The target is the anaerobic ribonucleoside-triphosphate reductase-activating protein from Bacillota, and the sequence used may be one domain of it.

Target sequence: MKYAMIKPNDIVDGIGICVSFWVQGCCHYCDGCHNKETWDRDGGIDLPPSYIEDIIQLLQKNGVKRNLSILGGEPLTEYNVPIVYMLVKMVKKALSDTKIFLWTGFTFEKLLHSKNSYIVSLIQSLDVLIDGKFELENRDITLWLRGSPNQRVIDVQASLKSGETCLLDREIY

Starting binder, a 67-residue minibinder and the first template: VFRAFPKDFEEYEKASDAVDELVEEFIDEKSDKGEVTDEEVEEILEKAREIWERLIEELLRRERRRA

The predicted pose of the binder on its target:
Amino acid sequence: MKYAMIKPNDIVDGIGICVSFWVQGCCHYCDGCHNKETWDRDGGIDLPPSYIEDIIQLLQKNGVKRNLSILGGEPLTEYNVPIVYMLVKMVKKALSDTKIFLWTGFTFEKLLHSKNSYIVSLIQSLDVLIDGKFELENRDITLWLRGSPNQRVIDVQASLKSGETCLLDREIY
Amino acid sequence: VFRAFPKDFEEYEKASDAVDELVEEFIDEKSDKGEVTDEEVEEILEKAREIWERLIEELLRRERRRA
């Protein structure tokens, strides 16, 4: 099992102060991707067996509560789902107040109807999902948390409660 | 992976690393004096966000010159 990197005090990739966990491996191969080194499943760093405990310690370091961001390559590939599912489950169990953000090239509606129950359970546990593939031809770096207007910033819990996809506004959150 | 970056990605990474270091140094300094309060966390977030926004705007200005 591989990962790309972990940033302990990331204020760029998420909301508030985050631990950002960057997975290795991607199946989308978007034009203009700046993380091409994360495409190769066999690239990156060996994931230590203690990674969940290590991340939980970082989330609480110095008595400062951080949020968790999951991104990198594609967190929801077949081989990354077990890693990301267990991380999300254990973080929510240990630190129920921790907000969890995830970036994916897939779409929220497709993920909720996945035949893989671990994907459905994982998505339902998130606070914010940023979904959709990056489109180089529509690149706009002024967009909050995303790179092209086809992508969405989704308030997952509000969406589950209402039964409709609810977008998150930067000023409200 | 799925957000846009300035075209000068190396300068973007340097700016990101600098802001991360600023946050870490602030937290370490406050933590050495006792518990870090919620007010102190909000203080560093506001400062870091302002610095980040200025750095990104500078990188965007450089992009506009290439057109």
């Amino acid at each position: 099992m591989k990962y790309a990197m972990i940033k302990p005090n990331d204020i760029v990739d998420g909301i508030g102060i985050c631990v950002s966990f960057w997975v290795q491996g991607c199946c989308h191969y978007c034009d203009g991707c700046h993380n091409k080194e994360t495409w190769d499943r066999d690239g990156g760093i060996d994931l230590p067996p203690s990674y969940i405990e290590d991340i939980i310690q970082l989330l609480q370091k110095n008595g400062v509560k951080r949020n968790l961001s999951i991104l990198g390559g594609e967190p929801l590939t077949e081989y990354n789902v077990p890693i990301v599912y267990m991380l999300v489950k254990m973080v929510k169990k240990a630190l129920s107040d921790t907000k969890i953000f995830l970036w994916t090239g897939f779409t929220f509606e497709k993920l909720l109807h996945s035949k893989n129950s671990y994907i459905v359970s994982l998505i339902q546990s998130l606070d914010v999902l940023i979904d959709g593939k990056f489109e180089l031809e529509n690149r706009d770096i002024t967009l909050w948390l995303r790179g092209s207007p086809n992508q969405r910033v989704i308030d997952v819990q509000a969406s589950l409660k209402s039964g409709e996809t609810c977008l998150l506004d930067r000023e409200i959150y | 992976v799925f957000r846009a970056f300035p075209k000068d990605f190396e300068e973007y990474e340097k700016a990101s690393d600098a802001v991360d270091e600023l946050v870490e140094e602030f937290i370490d300094e406050k933590s050495d004096k006792g518990e870090v309060t919620d007010e102190e966390v909000e203080e560093i977030l506001e400062k870091a966000r302002e610095i980040w926004e200025r750095l990104i705007e500078e990188l965007l200005r450089r992009e506009r010159r290439r057109a």

Every structure and every binding effect described here was computed, not measured in a laboratory.

The first step made two substitutions in helix 2 of the binder, Val41 to Met and Glu53 to Asp. The pair was predicted to destabilize the complex, so the template stayed as it was. Val41 had rested against the target's Val64; Met41 kept that contact and added Ile17. Glu53 had only grazed the target's Arg170, and Asp53 made no steady contact, perhaps because its side chain is shorter. The binder's Val23 also lost its contact with the target's Asn9. The two effects cannot be separated.

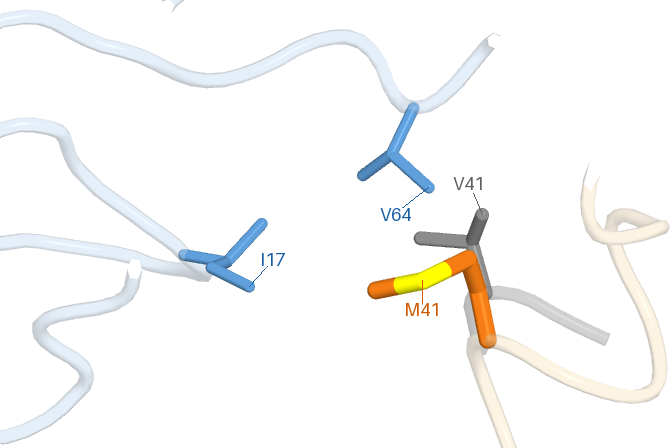
Val41 to Met, with the old side chain in gray, the new one in orange, and the target's Ile17 and Val64 in blue. Only one of the repeated predictions is pictured each time, with dashes for its possible hydrogen bonds; a bond that most other predictions lack is treated as absent in the text.

The second step changed the binder's N-terminal loop: Phe2 to Asn and Phe5 to Glu. It was predicted to leave stability about the same, and the template was kept. Phe2 had lain against the target's His28, Trp103, Thr104 and Gly105, with a backbone hydrogen bond to Gln151. Phe5 had touched His34 and bonded through its backbone to Arg139. Neither replacement held a steady contact, so the contacts do not explain why the prediction barely moved.

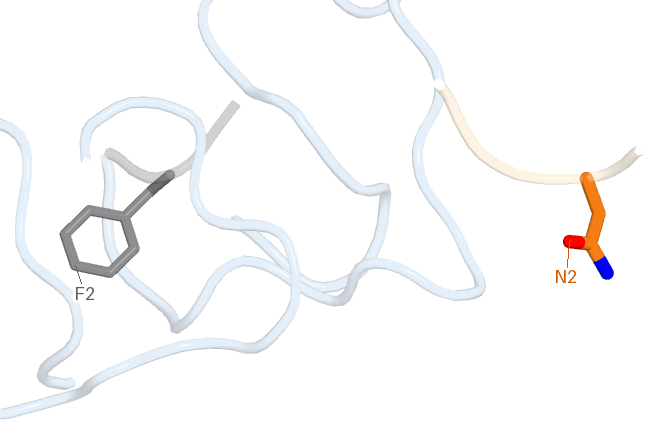
Phe2 to Asn, with the old binder laid onto the new pose and no target residue close enough to be drawn.

Next came Ser16 to Lys in helix 1 and Trp52 to Asp in helix 2. Together they were predicted to destabilize the complex strongly, and the template did not change. Ser16 had sat lightly near the target's Lys7 and Val12; Lys16 touched Val12 but brought its positive charge close to Lys7. Trp52 had covered Val12, whereas Asp52 reached nothing steadily. Repulsion between the lysines and the loss of an aromatic surface are both plausible causes, and the pair does not tell them apart.

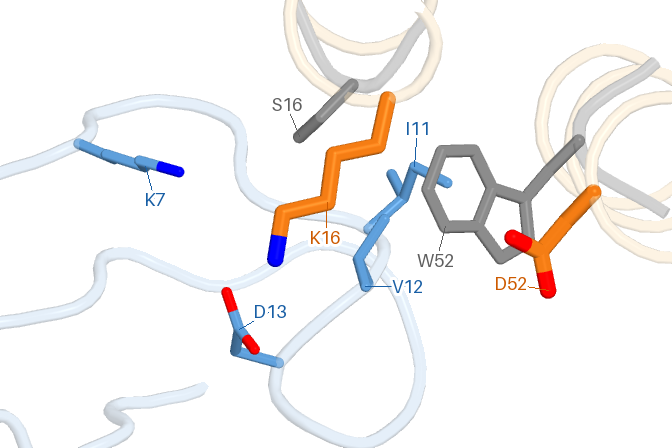
Ser16 to Lys and Trp52 to Asp, near the target's Lys7, Ile11, Val12 and Asp13.

Two histidines followed, Phe2 to His in the loop and Val41 to His in helix 2. The predicted stability was about the same, so the template stood. His2 still touched the target's His28, Thr104 and Gly105, kept the backbone bond to Gln151, and added a side-chain hydrogen bond to the backbone of Gly105. His41 gave up Val64 for Ile17 and a side-chain bond to the backbone of Lys65. The new polar bonds may have offset the lost hydrophobic contact.

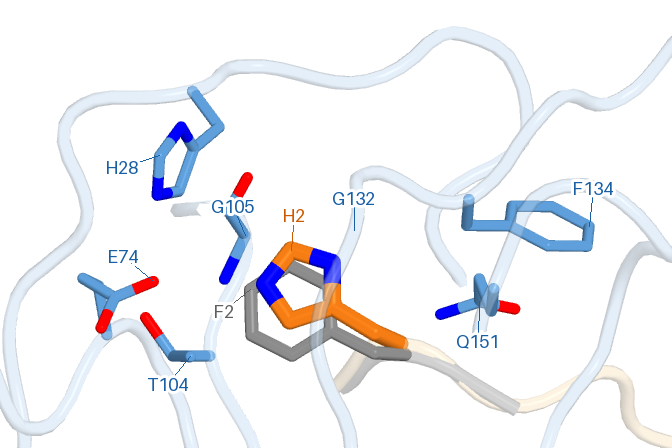
Phe2 to His, near the target's His28, Glu74, Thr104, Gly105, Gly132, Phe134 and Gln151.

The following step paired Phe2 to Val with Asp28 to Ala, the latter in helix 1. This too was predicted to be nearly neutral, and the template was retained. Val2 kept Trp103 and the backbone bond to Gln151 but lost His28, Thr104 and Gly105, as might be expected of a smaller side chain. Asp28 had only skimmed the target's Asn62, and Ala28 touched nothing steadily, so little was at stake there.

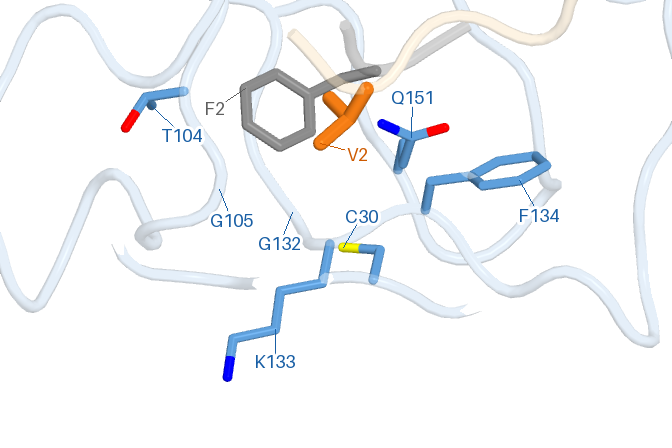
Phe2 to Val, near the target's Cys30, Thr104, Gly105, Gly132, Lys133, Phe134 and Gln151.

Ser16 to Asn and Leu45 to Met were tried next, on helices 1 and 2. Little change in stability was predicted, and the template remained in place. Asn16 stayed in light contact with the target's Lys7 and Val12, just as Ser16 had. Met45 rested on Ile11, Gly16 and Ile17, the same three residues as Leu45. Both exchanges kept the character of the side chain, polar for polar and hydrophobic for hydrophobic, which fits the small effect.

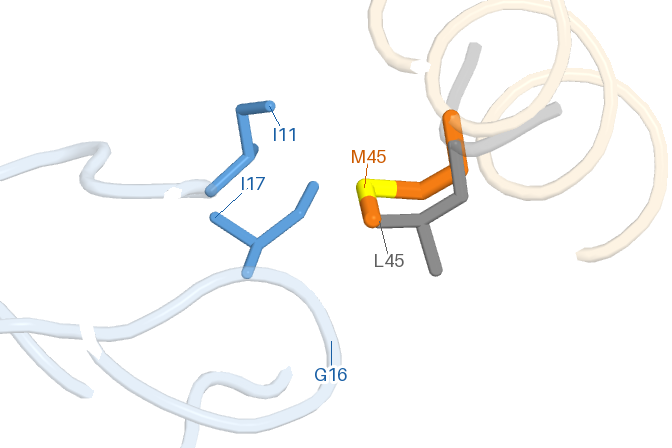
Leu45 to Met, near the target's Ile11, Gly16 and Ile17.

In the next step Phe5 became Tyr in the loop and Val23 became Thr in helix 1. The pair was predicted to stabilize the complex, and both substitutions were carried into a new template. Tyr5 kept the contact with the target's His34 and the backbone bond to Arg139, and Thr23 still touched Asn9. The gains appeared elsewhere: the binder's Val1 now met Cys33 and Phe134, and Phe2 met Gly73, while Ile27 lost Val64. The contacts do not show which substitution helped.

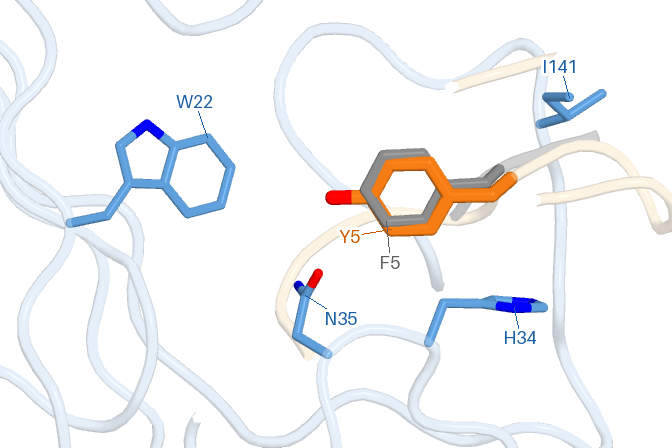
Phe5 to Tyr, near the target's Trp22, His34, Asn35 and Ile141.

On this template, Phe2 was changed to Asn and Tyr12, in helix 1, to Glu. The result was predicted to destabilize the complex strongly, so the template was unchanged. Phe2 now lay against the target's Leu71, Gly73, Trp103 and Thr104, with backbone bonds to Gly147 and Gln151. Asn2 kept only faint contacts, and Glu12 moved from the edge of Val12 to that of His34 and Ile141. The binder's Val1, Arg3 and Ala4 each lost a contact as well. Losing an aromatic side chain at position 2 may have contributed, though Tyr12 changed too.

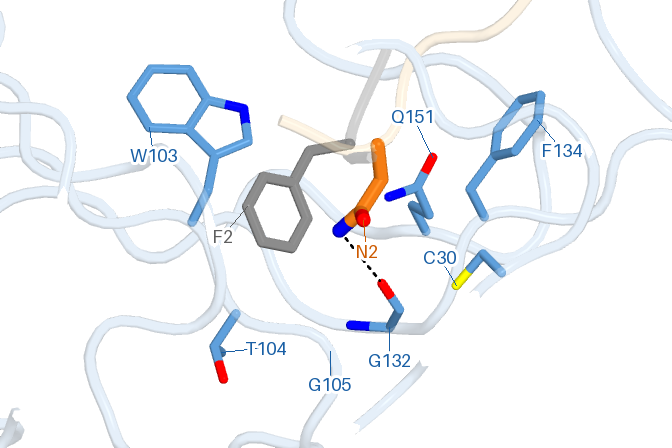
Phe2 to Asn, near the target's Cys30, Trp103, Thr104, Gly105, Gly132, Phe134 and Gln151.

Arg3 to Tyr, in the loop, was then combined with Trp52 to Met in helix 2. A strong destabilization was predicted, and the template held. Arg3 had formed a salt bridge with the target's Asp13 and a side-chain bond to the backbone of Val12, while touching Leu145 and Arg146. Tyr3 met only Ile141. Met52 kept Val12 but lost Ile11. The whole binder shifted, and losing the positive charge opposite Asp13 is one likely reason.

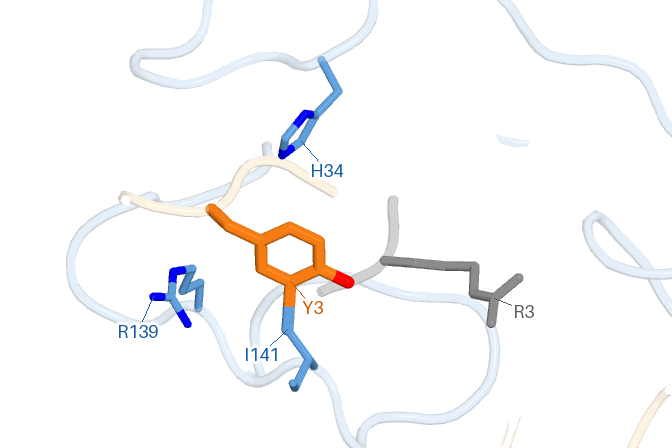
Arg3 to Tyr, with the old binder laid onto the new pose, near the target's His34, Arg139 and Ile141.

Helix 2 was the site of the next pair, Ile44 to Asp and Arg49 to Trp. The complex was predicted to be strongly destabilized, and the template was not replaced. Ile44 had sat at the margin of the target's Ile17, and Arg49 at that of Ile11. With both changed, the computation could not place the binder reliably, so the new contacts cannot be interpreted. A charged Asp near hydrophobic Ile17 may be part of the problem.

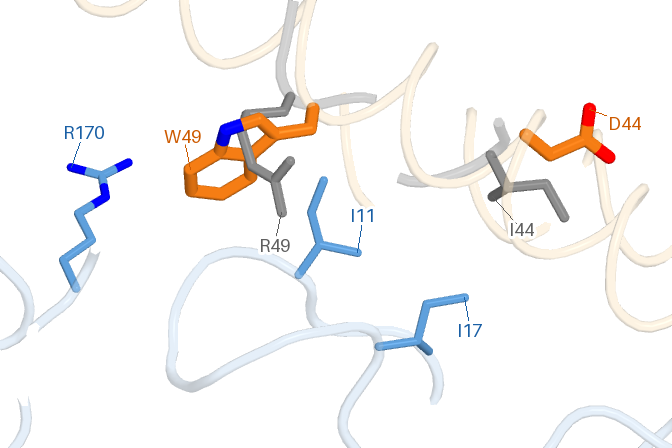
Arg49 to Trp and Ile44 to Asp, near the target's Ile11, Ile17 and Arg170.

Asp20 to Trp and Ile27 to Arg, both in helix 1, came next. They too were predicted to destabilize the complex strongly, leaving the template in force. Asp20 had placed its negative charge near the target's Asp10, and Ile27 had rested on Ile17 and Asn62. Again no trustworthy placement emerged. Exchanging hydrophobic Ile27 for a charged residue may have hurt, but the contacts cannot confirm it.

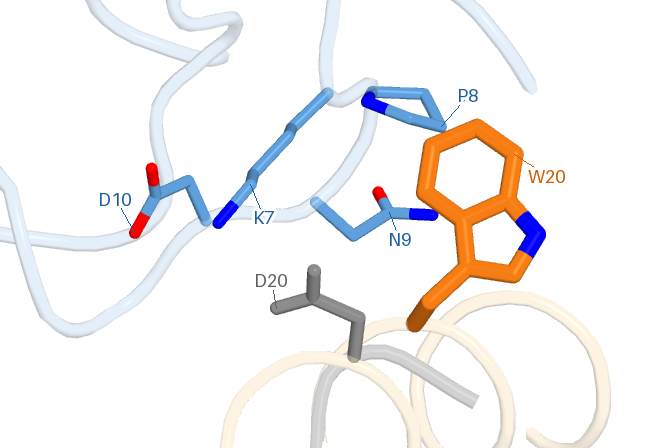
Asp20 to Trp, with the variant laid onto the earlier design's pose, near the target's Lys7, Pro8, Asn9 and Asp10.

The loop was revisited with Phe2 to Asp and Arg3 to Lys. Stability was predicted to stay about the same, and the template was kept. Asp2 touched the target's Cys33 and Phe134, made a side-chain bond to the backbone of His34, and retained the backbone bond to Gln151. Lys3 preserved the salt bridge with Asp13 and the bond to the backbone of Val12, losing only Leu145. Keeping the positive charge at position 3 probably helped to limit the damage.

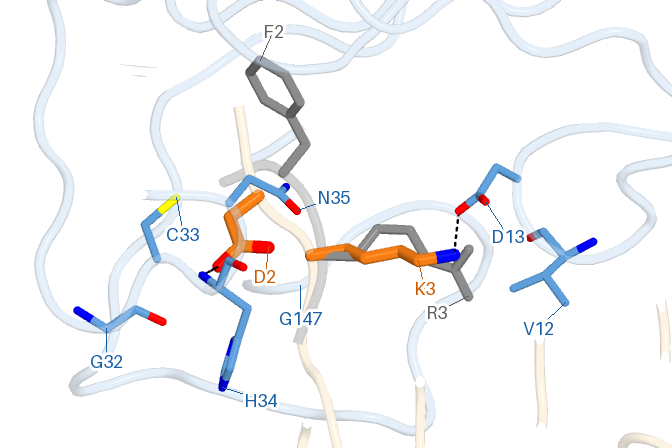
Phe2 to Asp and Arg3 to Lys, near the target's Val12, Asp13, Gly32, Cys33, His34, Asn35 and Gly147.

Position 2 changed again, Phe2 to Trp, together with Glu24 to Asn in helix 1. This was predicted to destabilize the complex strongly, and the template stayed. Trp2 touched the target's Leu71, Trp103, Leu145 and Arg146, but the backbone bonds to Gly147 and Gln151 were gone. Asn24 gained a hydrogen bond to Asn9, where Glu24 had only brushed Asn9 and Lys61. Val1 lost Cys33 and Phe134. The bulkier ring may not fit where Phe2 sat.

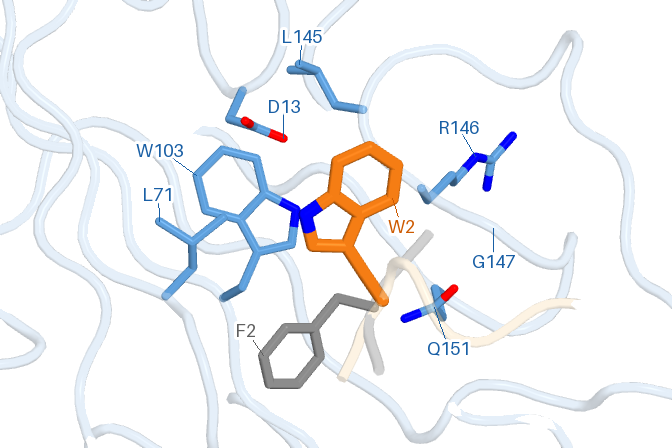
Phe2 to Trp, near the target's Asp13, Leu71, Trp103, Leu145, Arg146, Gly147 and Gln151.

Two helix 1 substitutions followed, Phe9 to Tyr and Asp20 to Glu. The pair was predicted to stabilize the complex, and both became part of the new template. Tyr9 kept Phe9's contact with the target's His34 and added a hydrogen bond to Asn35. Asp20 had sat near like-charged Asp10; the longer Glu20 instead touched Lys7, Pro8 and Asn9 and made a side-chain bond to the backbone of Asn9. The added polar bonds offer a plausible explanation, without dividing the credit.

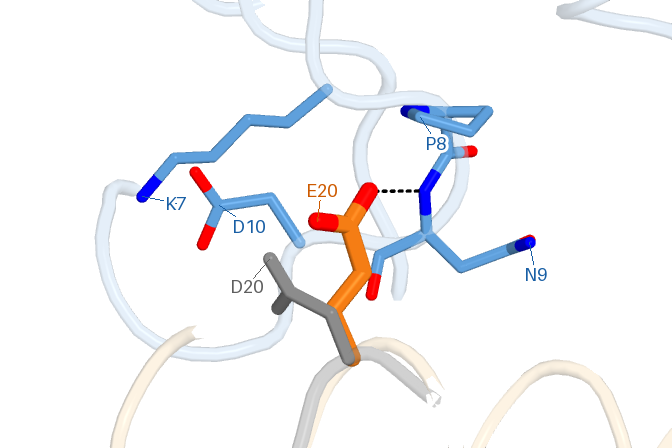
Asp20 to Glu, near the target's Lys7, Pro8, Asn9 and Asp10.

Phe2 to Tyr and Pro6 to Leu, both in the loop, were tested on that template. They were predicted to destabilize the complex, so it was not updated. Phe2 had met the target's Gly73, Pro75, Trp103 and Thr104, with backbone bonds to Gly147 and Gln151; Tyr2 met Cys33, Asn35 and Phe134 instead, without those bonds. Leu6 kept Ile141 and gained a backbone bond to His34. The lost contacts at position 2 may outweigh that gain.

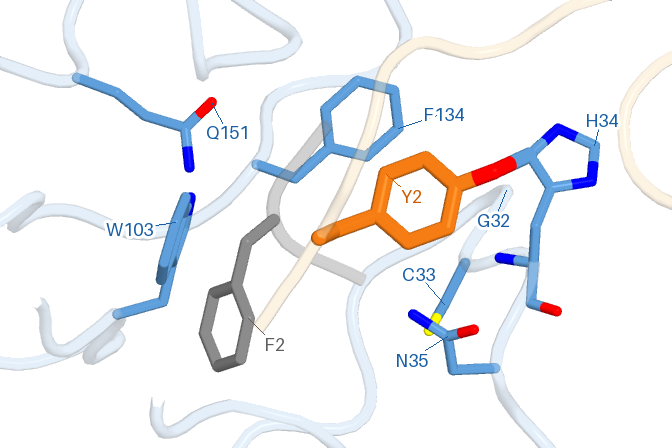
Phe2 to Tyr, near the target's Gly32, Cys33, His34, Asn35, Trp103, Phe134 and Gln151.

Then Tyr9 became Ser in helix 1 and Leu60 became Glu in helix 2. Destabilization was predicted, and the template remained. Ser9 barely reached the target's His34 and lost the bond to Asn35. Glu60 still lay against Ile141, but with a charged side chain in place of a hydrophobic one. Lost aromatic surface at position 9 is a reasonable suspect, though position 60 may share the blame.

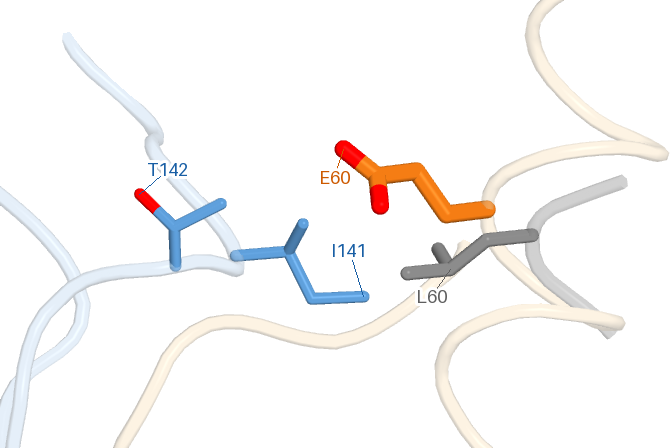
Leu60 to Glu, near the target's Ile141 and Thr142.

Glu20 to Val, in helix 1, was joined by Arg49 to Ile in helix 2. The pair was predicted to destabilize the complex, and the template was left intact. Val20 kept the target's Asn9 but lost Lys7, Pro8 and the bond to the backbone of Asn9, which a hydrocarbon side chain cannot make. Ile49, like Arg49, touched the target only lightly.

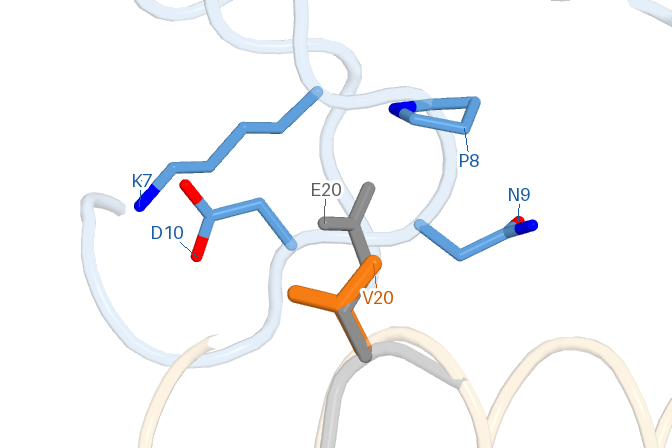
Glu20 to Val, near the target's Lys7, Pro8, Asn9 and Asp10.

The best design overall was therefore the template carrying Phe5 to Tyr, Phe9 to Tyr, Asp20 to Glu and Val23 to Thr. It was predicted to bind far more strongly than the starting binder.

Final binder: VFRAYPKDYEEYEKASDAVEELTEEFIDEKSDKGEVTDEEVEEILEKAREIWERLIEELLRRERRRA

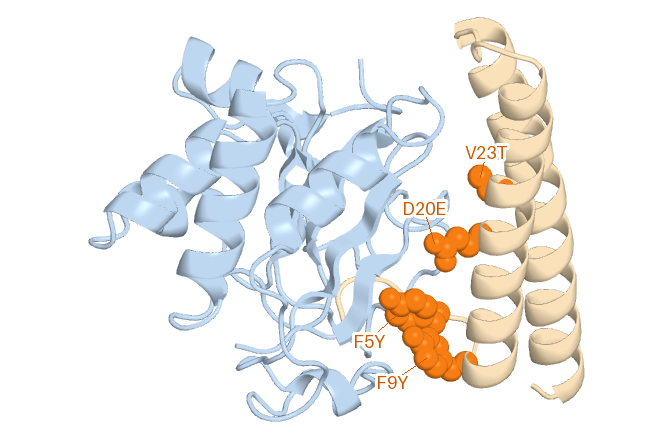
The whole final complex, with the target in pale blue, the binder in pale orange, and the side chains that differ from the start as orange spheres.

What do the predictions favor against this target? In the N-terminal loop, they favor a positive charge at position 3, facing the target's Asp13: Lys was tolerated there, while Tyr appeared in a strongly destabilizing pair. Phe2 is the safest choice at position 2, beside Trp103 and Thr104. Its replacements ranged from neutral to strongly harmful, always alongside another change, and none gave a gain.

Along helix 1, the predictions favor an aromatic residue with a hydroxyl at position 9, near His34 and Asn35, and Glu at position 20, near Lys7 and Asn9. Position 16 suits a small polar residue; a positive charge there faces Lys7. Tyr5 and Thr23 arrived together, so their separate worth is unknown.

On helix 2, hydrophobic side chains at positions 45, 52 and 60 cover Ile11, Val12 and Ile141. Met was an adequate substitute at 45, but both replacements of Trp52 fell in strongly destabilizing pairs. The changes to avoid are acids in these hydrophobic contacts, the loss of Arg3's charge, and a bulkier ring at position 2. Because every step changed two residues, each of these lessons remains a well-founded suspicion, not an isolated effect.